# Fitting a helical minibinder to a Pseudomonas haloacid dehalogenase

The site on this Pseudomonas haloacid dehalogenase posed a problem of mixed chemistry. Aromatic rings and a proline lay among acidic side chains and loop backbone, so a binder had to cover nonpolar surface without stranding polar groups that would otherwise be in water.

Target sequence: MSYFDEFLIDTLQKKGIGFLQLSKTEEAKLINEIQKKFTFVGSKIDWSTVKNSVNLNTLDRLEALAQISEALSHLTVKNVCFLGDSAIDHAYIVQIDDIKEAIDIFSEIPQHTYVFPENLCWIACITFEGDFDYVDLRPTDCSPPPTSQ

Starting minibinder, 74 residues: NPILNALFGALEFLREEIDNLKRMIRAAEADKGSKKAAELAKELKEELAEVRKEFEAVFEEYSKELAEWAKANQ

The two are predicted to dock like this:
């Protein structure tokens, strides 16, 4: 278990944030599901190939993180997966109620962090260096929530 | 470990530079219709690209040093 896994677990525990650490096998399954849906350049989704993706790179870090948290909180999901590309050895599951705090904590790890509900209906990438993208993968023929949300 | 500390500090510094450049680009682009602001935004985007390259280089070195440290402390 890496230094950053230990830091992450300690931070989540001190803040009272419930989490589940996934095994390497469980992480590999999540990686495989993501790789089926997206084209990659290295360890990063090639967002230029993703229809309807949203790029937040022109926003301040705090504003971008807040938008990602807000978008996730409007999904009808209970659990959110966090998967790092380099610094942490494990993926983690956190409850939606803690998502804003969890995103802030994971954003401080020097890696690319993928954030997505277990059903992969939505996915974002947040990076330590300030690249932020997301896409909503839900079918458009389902009535979306009002634009004010 | 003073080498790891120095490299992580460099990563934090470069992240702050990236954040600052992004804010300046946003401010320049908010001045719609200004040719001076558009030229500044272009120059800042070029600088941002160079800072991102430096970040990637430092990150690669940090990752190597972290792996060496972890190996030595197994």
């Amino acid at each position: 278990m890496s230094y950053f896994d230990e830091f992450l677990i300690d931070t989540l525990q001190k803040k009272g944030i419930g989490f589940l650490q996934l095994s390497k096998t469980e992480e590999a399954k999540l990686i495989n599901e993501i790789q089926k849906k997206f084209t990659f350049v290295g360890s990063k989704i090639d967002w230029s190939t993703v229809k309807n993706s949203v790029n937040l790179n022109t926003l301040d870090r705090l504003e971008a993180l807040a938008q990602i948290s807000e978008a996730l909180s409007h999904l009808t999901v209970k659990n959110v997966c966090f998967l790092g590309d380099s610094a942490i050895d494990h993926a983690y599951i956190v409850q939606i109620d803690d998502i804003k705090e969890a995103i802030d904590i994971f954003s401080e790890i020097p890696q690319h962090t993928y954030v997505f509900p277990e059903n992969l209906c939505w996915i974002a990438c947040i990076t330590f260096e300030g690249d932020f993208d997301y896409v909503d993968l839900r079918p458009t023929d389902c009535s979306p929530p009002p634009t004010s949300q | 470990n003073p080498i790891l500390n120095a490299l992580f500090g460099a990563l934090e510094f470069l992240r702050e530079e990236i954040d600052n450049l992004k804010r300046m680009i946003r401010a320049a682009e908010a001045d719609k219709g200004s040719k001076k602001a558009a030229e500044l935004a272009k120059e800042l985007k070029e600088e941002l690209a160079e800072v991102r390259k430096e970040f990637e280089a430092v990150f690669e070195e940090y990752s190597k040093e972290l792996a060496e440290w972890a190996k030595a402390n197994q």

At the start, the binder's Phe8, Phe55, Phe59 and Tyr62 lay against a patch formed by the target's Phe4, Pro110 and Phe128. Binder Arg15, Arg26 and Arg52 paired with target Glu108, Glu63 and Asp131, respectively. Each round made swaps in the baseline, the best binder up to that point. All structures and outcomes came from computation, with nothing measured by experiment.

## Round 1: Arg26Gln

Relative to the baseline, Arg26Gln was predicted to leave complex formation essentially unaffected. On the binder's first helix, the salt bridge to target Glu63 became a hydrogen bond. A neutral donor could apparently stand in for the charge here. The baseline kept its arginine.

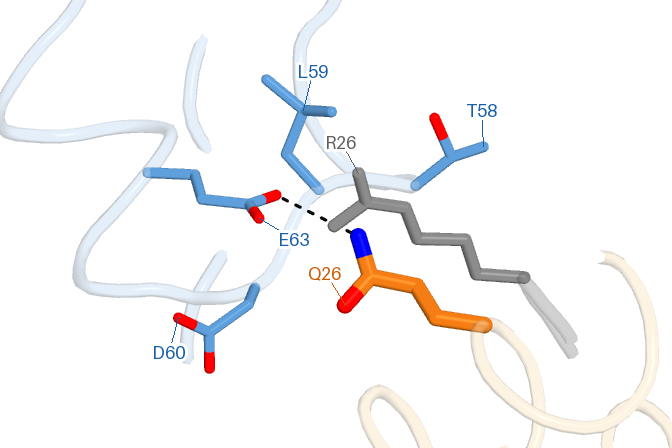
Arg26Gln near target Asp60 and Glu63, with the old side chain in gray, the new one in orange and target residues in blue. Each close-up shows one of several predicted models, with close polar atoms joined by dashes; the discussion ignores those that don't recur across predictions.

## Round 2: Lys22Asn + Leu66Phe

The Lys22Asn + Leu66Phe variant was predicted to engage the target less strongly than the baseline, and was dropped. Binder Lys22 had hydrogen-bonded to the backbone of target Asn57, Leu59 and Gly130, while Leu66 on the second helix had no lasting contact. Asparagine may have been too short to reach that backbone, but the variant could not be placed reliably, and neither swap was tested alone.

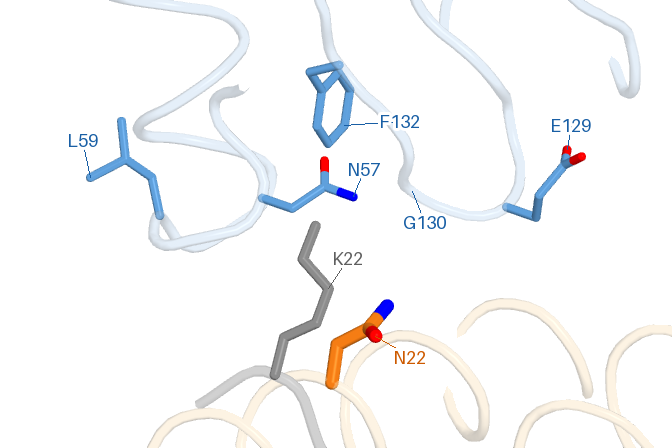
Lys22Asn near target Asn57, Leu59 and Gly130.

## Round 3: Leu11Pro + Arg26Lys

Predicted affinity for Leu11Pro + Arg26Lys declined from the baseline. Binder Leu11 had grazed target Phe128 and Arg26 had paired with target Glu63, but the variant's binding geometry was uncertain. Lysine kept the charge, whereas proline removes a backbone hydrogen-bond donor, so a disturbed first helix was the likelier, though unproven, cause. Neither swap was kept.

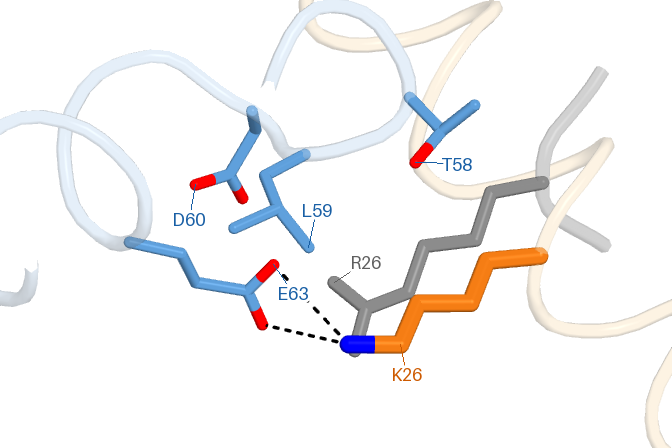
Arg26Lys near target Asp60 and Glu63.

## Round 4: Arg26Ala + Arg52Ser

Arg26Ala + Arg52Ser seemed to disfavor complex formation in the model, and the baseline stood. The arginines, one on each binder helix, had formed salt bridges with target Glu63 and Asp131. Their short, neutral replacements could not do so, which plausibly explained why no dependable arrangement emerged. The share of each swap was unresolved.

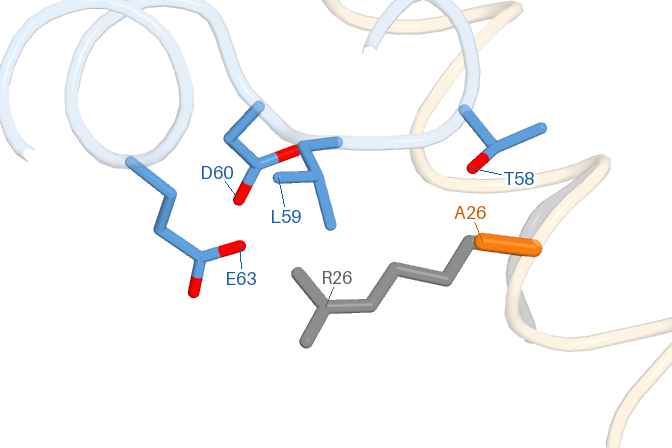
Arg26Ala near target Asp60 and Glu63, with the variant laid onto the earlier design's pose.

## Round 5: Arg23Met

The Arg23Met variant was expected to engage the target about as strongly as the baseline. Arginine had rested against target Asp60 from the first helix, and methionine only brushed it. Binder Arg26 gained a salt bridge to that aspartate, perhaps compensating. The swap was not adopted.

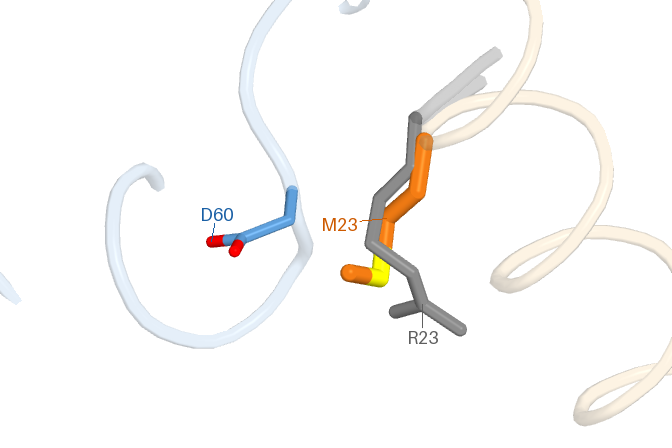
Arg23Met beside target Asp60.

## Round 6: Phe59Leu

Computed affinity for Phe59Leu showed no real departure from the baseline, which was retained. The ring on the second helix had lain against target Pro110, whereas leucine made only glancing contact. Close packing from this position appeared dispensable.

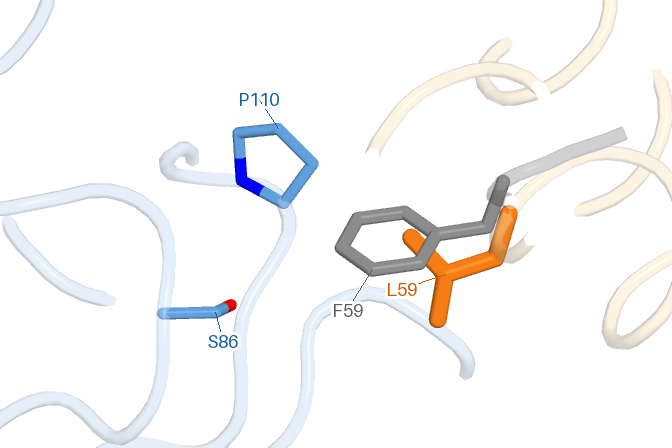
Phe59Leu near target Ser86 and Pro110.

## Round 7: Tyr62Phe

Tyr62Phe was predicted to favor complex formation and became the baseline. Both rings, projecting from the second helix, sat against target Phe4 and Pro110, so the contacts did not explain the gain. Removing a hydroxyl may have made the ring cheaper to bury against these nonpolar partners.

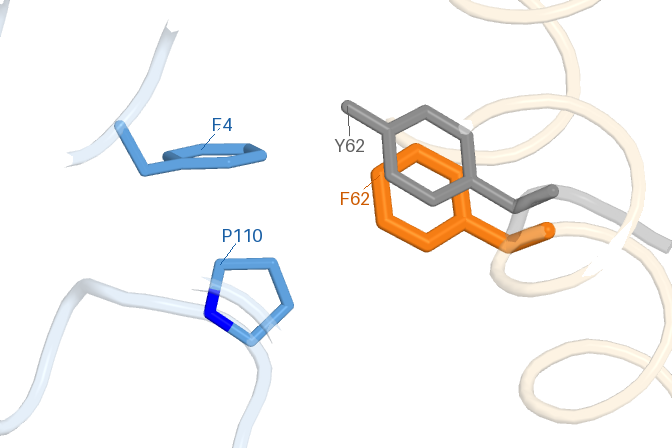
Tyr62Phe against target Phe4 and Pro110.

## Round 8: Glu56Arg + Phe59Tyr

The Glu56Arg + Phe59Tyr variant engaged the target more strongly in the model, and both swaps were carried forward. Binder Glu56 had lacked a stable partner, but Arg56 lay along target Glu129 and formed a salt bridge with it, as did the nearby binder Arg52. Binder Phe59 had packed against target Pro110 and Gln111, whereas tyrosine skimmed these and Ser86. Reversing a charge beside an acid offered a natural explanation, although that swap was not isolated.

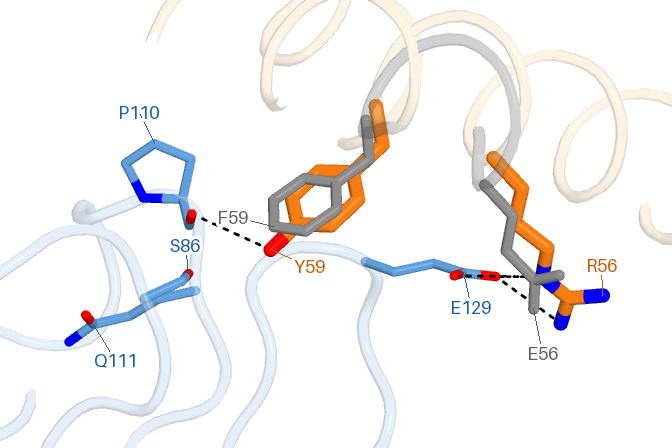
Glu56Arg and Phe59Tyr near target Ser86, Pro110, Gln111 and Glu129.

## Round 9: Ile18Val + Arg56Phe

Predicted affinity for Ile18Val + Arg56Phe fell below the baseline, and the pair was discarded. On the first helix, valine grazed target Glu129 just as isoleucine had. Binder Phe56 still lay against that glutamate but could not pair with its charge, and binder Arg52 lost its bridge to it too. Lost charge pairing probably outweighed a new hydrogen bond from binder Tyr59 to target Ser86.

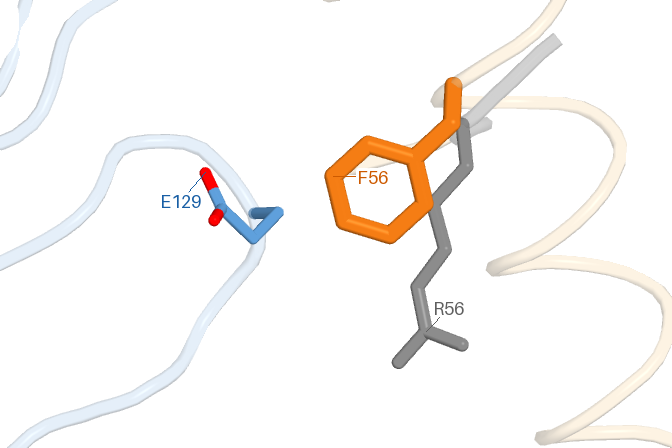
Arg56Phe beside target Glu129.

## Round 10: Ala6Ser + Glu12Ile

Ala6Ser + Glu12Ile was computed to favor complex formation and gave the next baseline. Both swaps lay on the first helix, where position 6 had no persistent target contact before or after. Binder Ile12 touched target Phe128 more lightly than glutamate had, so added packing did not explain the gain. Removing a carboxylate from beside a nonpolar ring, on an acidic face, may have helped.

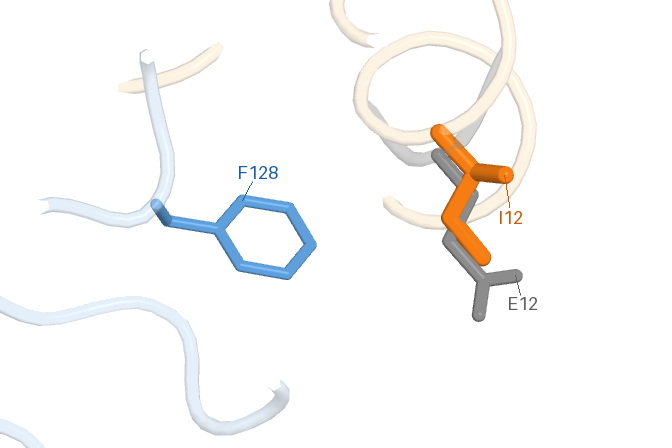
Glu12Ile beside target Phe128.

## Round 11: Ala27Glu

The Ala27Glu variant was predicted to engage the target less strongly, and was set aside. Neither side chain held a contact from this first-helix position. However, binder Asp19 lost its packing against target Asp60 and Arg61 and its hydrogen bond to the latter's backbone, while binder Arg26 gained one to the backbone of target Thr58. Extra negative charge near an acidic loop may have shifted the helix.

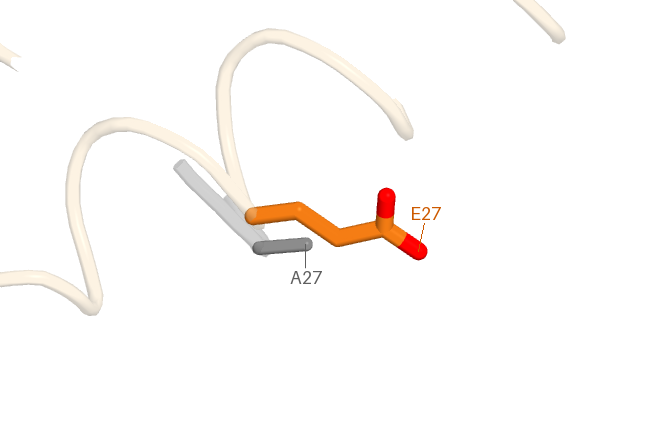
Ala27Glu, with no target residue close enough to be drawn.

## Round 12: Arg15Lys + Ile18His

Modelled affinity for Arg15Lys + Ile18His dropped steeply, so the baseline remained. Binder Arg15 had bridged to target Glu108 and lain against target Phe128 and Arg61, despite the latter's like charge. Binder Ile18 had only brushed target Glu129. The variant had no trustworthy placement. Lysine lacks arginine's flat, stackable guanidinium group, which may have mattered, but histidine could also have been responsible.

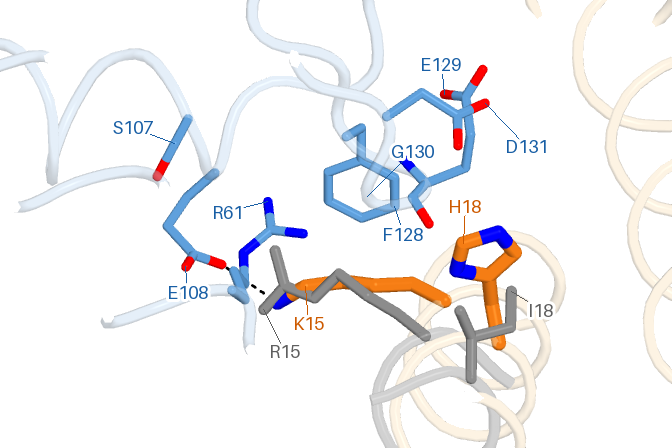
Arg15Lys and Ile18His near target Arg61, Glu108, Phe128 and Glu129.

## Round 13: Arg23Tyr

Arg23Tyr was predicted to disfavor complex formation strongly and was rejected. In this baseline, arginine had formed a salt bridge with target Asp60, which tyrosine scarcely reached. Binder Asp19 lost contacts with target Asp60 and Arg61, and binder Arg56 its packing against target Glu129, while binder Tyr59 gained contacts with target Asp85, Ser86 and Gln111. Since flexible methionine had been tolerated earlier, the rigid ring may have unsettled the interface beyond the loss of charge.

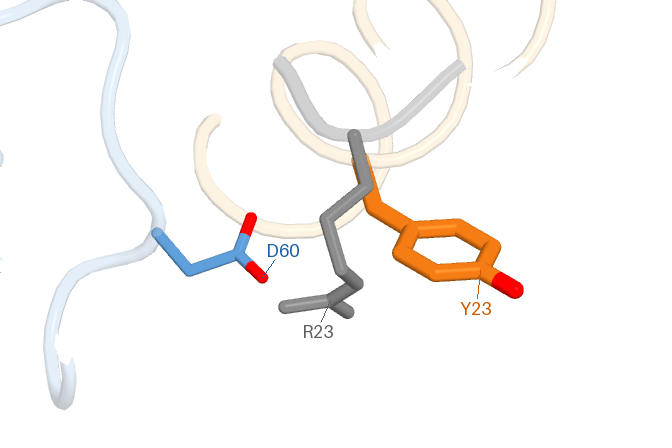
Arg23Tyr beside target Asp60.

## Round 14: Tyr59Phe + Phe62Tyr

The Tyr59Phe + Phe62Tyr variant was expected to bind about as strongly as the baseline, which stayed in place. Binder Phe59 still met target Pro110 but lacked tyrosine's hydrogen bond to its backbone. Binder Tyr62 kept that proline and lost target Phe4, and binder Phe8 lost the proline. The contacts did not explain the even result, which suggested that the preference for Phe62 depended on its neighbors.

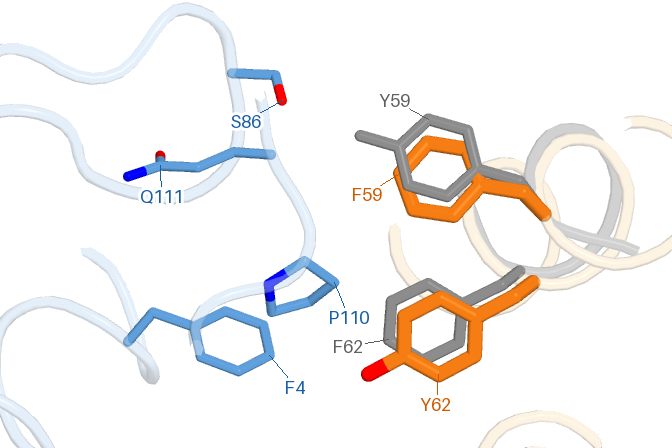
Tyr59Phe and Phe62Tyr near target Phe4 and Pro110.

## Round 15: Phe55Met + Arg56Met

Predicted affinity for Phe55Met + Arg56Met declined sharply, and neither swap survived. Binder Met55 still covered target Phe128 and Glu129, and Met56 still met the glutamate. However, the salt bridges to it from binder positions 52 and 56 vanished, and binder Phe8 left target Phe128. New hydrogen bonds, from binder Arg52 to the target Glu129 backbone and binder Tyr59 to target Ser86, did not compensate. Lost charge pairing and lost aromatic packing may both have contributed.

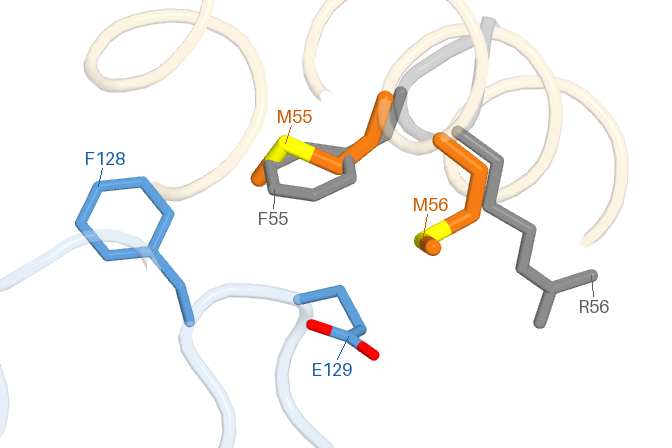
Phe55Met and Arg56Met against target Phe128 and Glu129.

## Round 16: Arg52Met

Arg52Met strongly disfavored complex formation in the model, and arginine stayed. It had bridged from the second helix to target Glu129 and Asp131, whereas methionine merely grazed the glutamate. Binder Arg56 also lost its packing there. This lone swap gave the clearest indication that these acids called for positive charge, since a long neutral chain did not suffice.

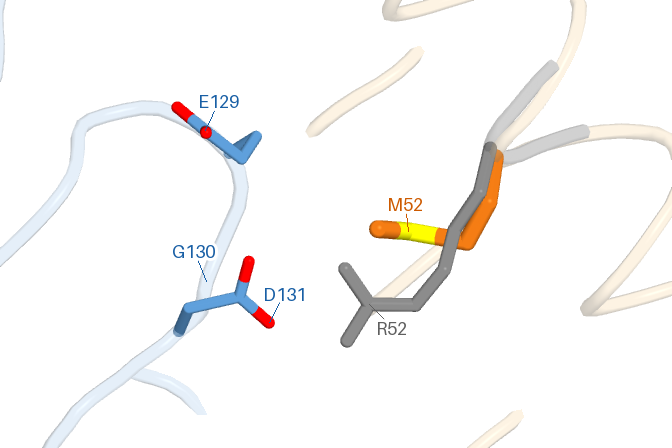
Arg52Met near target Glu129 and Asp131.

## Round 17: Arg26Gly + Phe55Lys

The Arg26Gly + Phe55Lys variant was predicted to engage the target far less strongly, and was abandoned. Binder Arg26 had paired with target Glu63, and binder Phe55 had covered target Phe128 and Glu129. The variant's position could not be established. Glycine can loosen a helix, and lysine put a charge where a ring had been, so either could have done the damage.

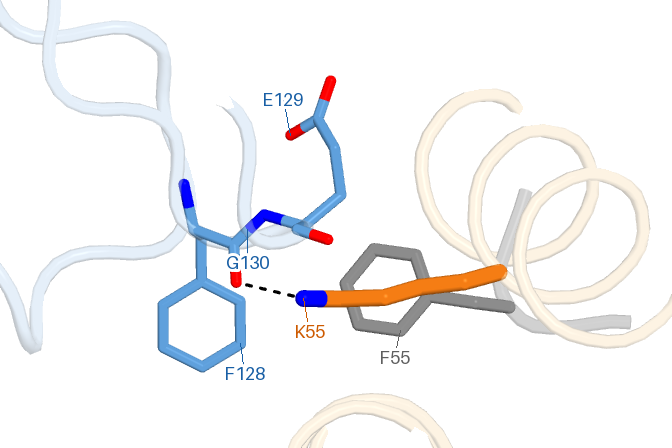
Phe55Lys near target Phe128 and Glu129.

## Round 18: Phe8Leu + Ser63Thr

Computed affinity for Phe8Leu + Ser63Thr improved on the baseline, and both swaps were adopted. On the first helix, leucine rested against target Pro110 and Phe128 as phenylalanine had. Binder position 63, on the second helix, stayed without a regular partner, and binder Tyr59 lost its packing and backbone hydrogen bond with target Pro110. These contacts left the gain unexplained.

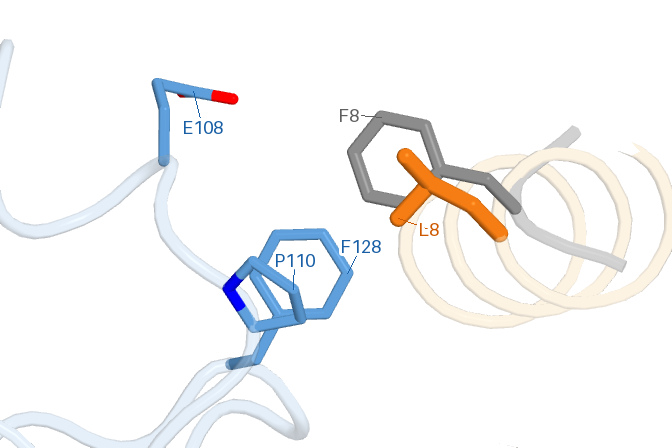
Phe8Leu near target Pro110 and Phe128.

## Round 19: Lys36Ala

Lys36Ala was predicted to leave complex formation much as it was, and was not kept. Neither residue made sustained contact from the second helix, which fitted the outcome. Binder Trp69 lost its contact with target Tyr3 at no evident cost.

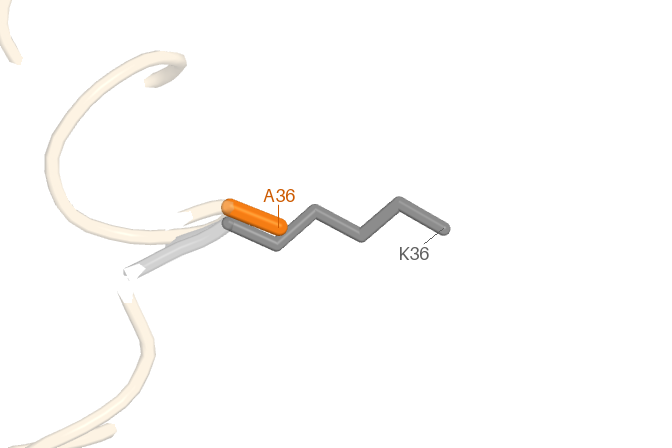
Lys36Ala, with no target residue near enough to be shown.

## The resulting design

The best design was that of round 18, carrying Ala6Ser + Phe8Leu + Glu12Ile + Glu56Arg + Phe59Tyr + Tyr62Phe + Ser63Thr. Its predicted binding was far better than that of the start, and its interface was modelled with confidence.

Final sequence: NPILNSLLGALIFLREEIDNLKRMIRAAEADKGSKKAAELAKELKEELAEVRKEFRAVYEEFTKELAEWAKANQ

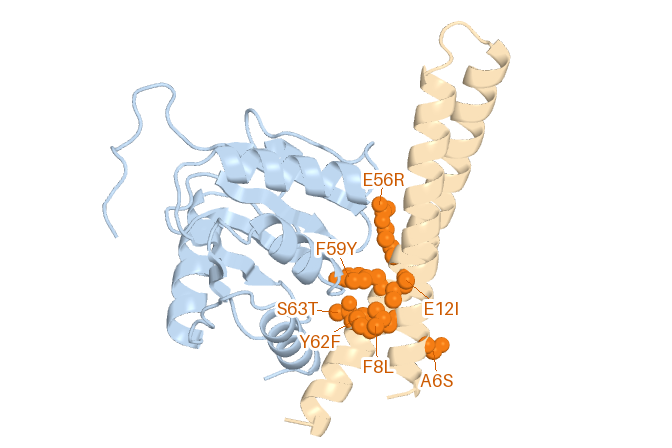
The whole final complex, with the target in pale blue, the binder in pale orange and side chains that differ from the start as orange spheres.

## What this target wants from a binder

The predictions favored long, positive side chains facing the target's acids. The best supported was binder Arg52 against target Glu129 and Asp131, joined by Arg56 at Glu129. Binder Arg23 paired with target Asp60 and Arg26 with target Glu63, though methionine and glutamine, respectively, were tolerated early on. Binder Arg15 at target Glu108 and Lys22 at the loop backbone looked worth keeping, but were only changed alongside other residues. Loss of binder Asp19's hold on target Asp60 and Arg61 repeatedly accompanied weaker predicted binding.

Elsewhere, the models favored nonpolar cover. Binder Leu8, Leu11, Ile12 and Phe55 gathered around target Phe128, with Leu8 and Phe62 over target Pro110, and Phe62 and Leu66 against target Phe4. Position 8 did not need a ring, and position 59 accepted several large side chains.

The predictions argued against removing the charge at binder position 52, or placing tyrosine at 23 or glutamate at 27. Less certainly, since they came in pairs, they discouraged neutralizing position 56, replacing Phe55, and putting proline or glycine into the first helix.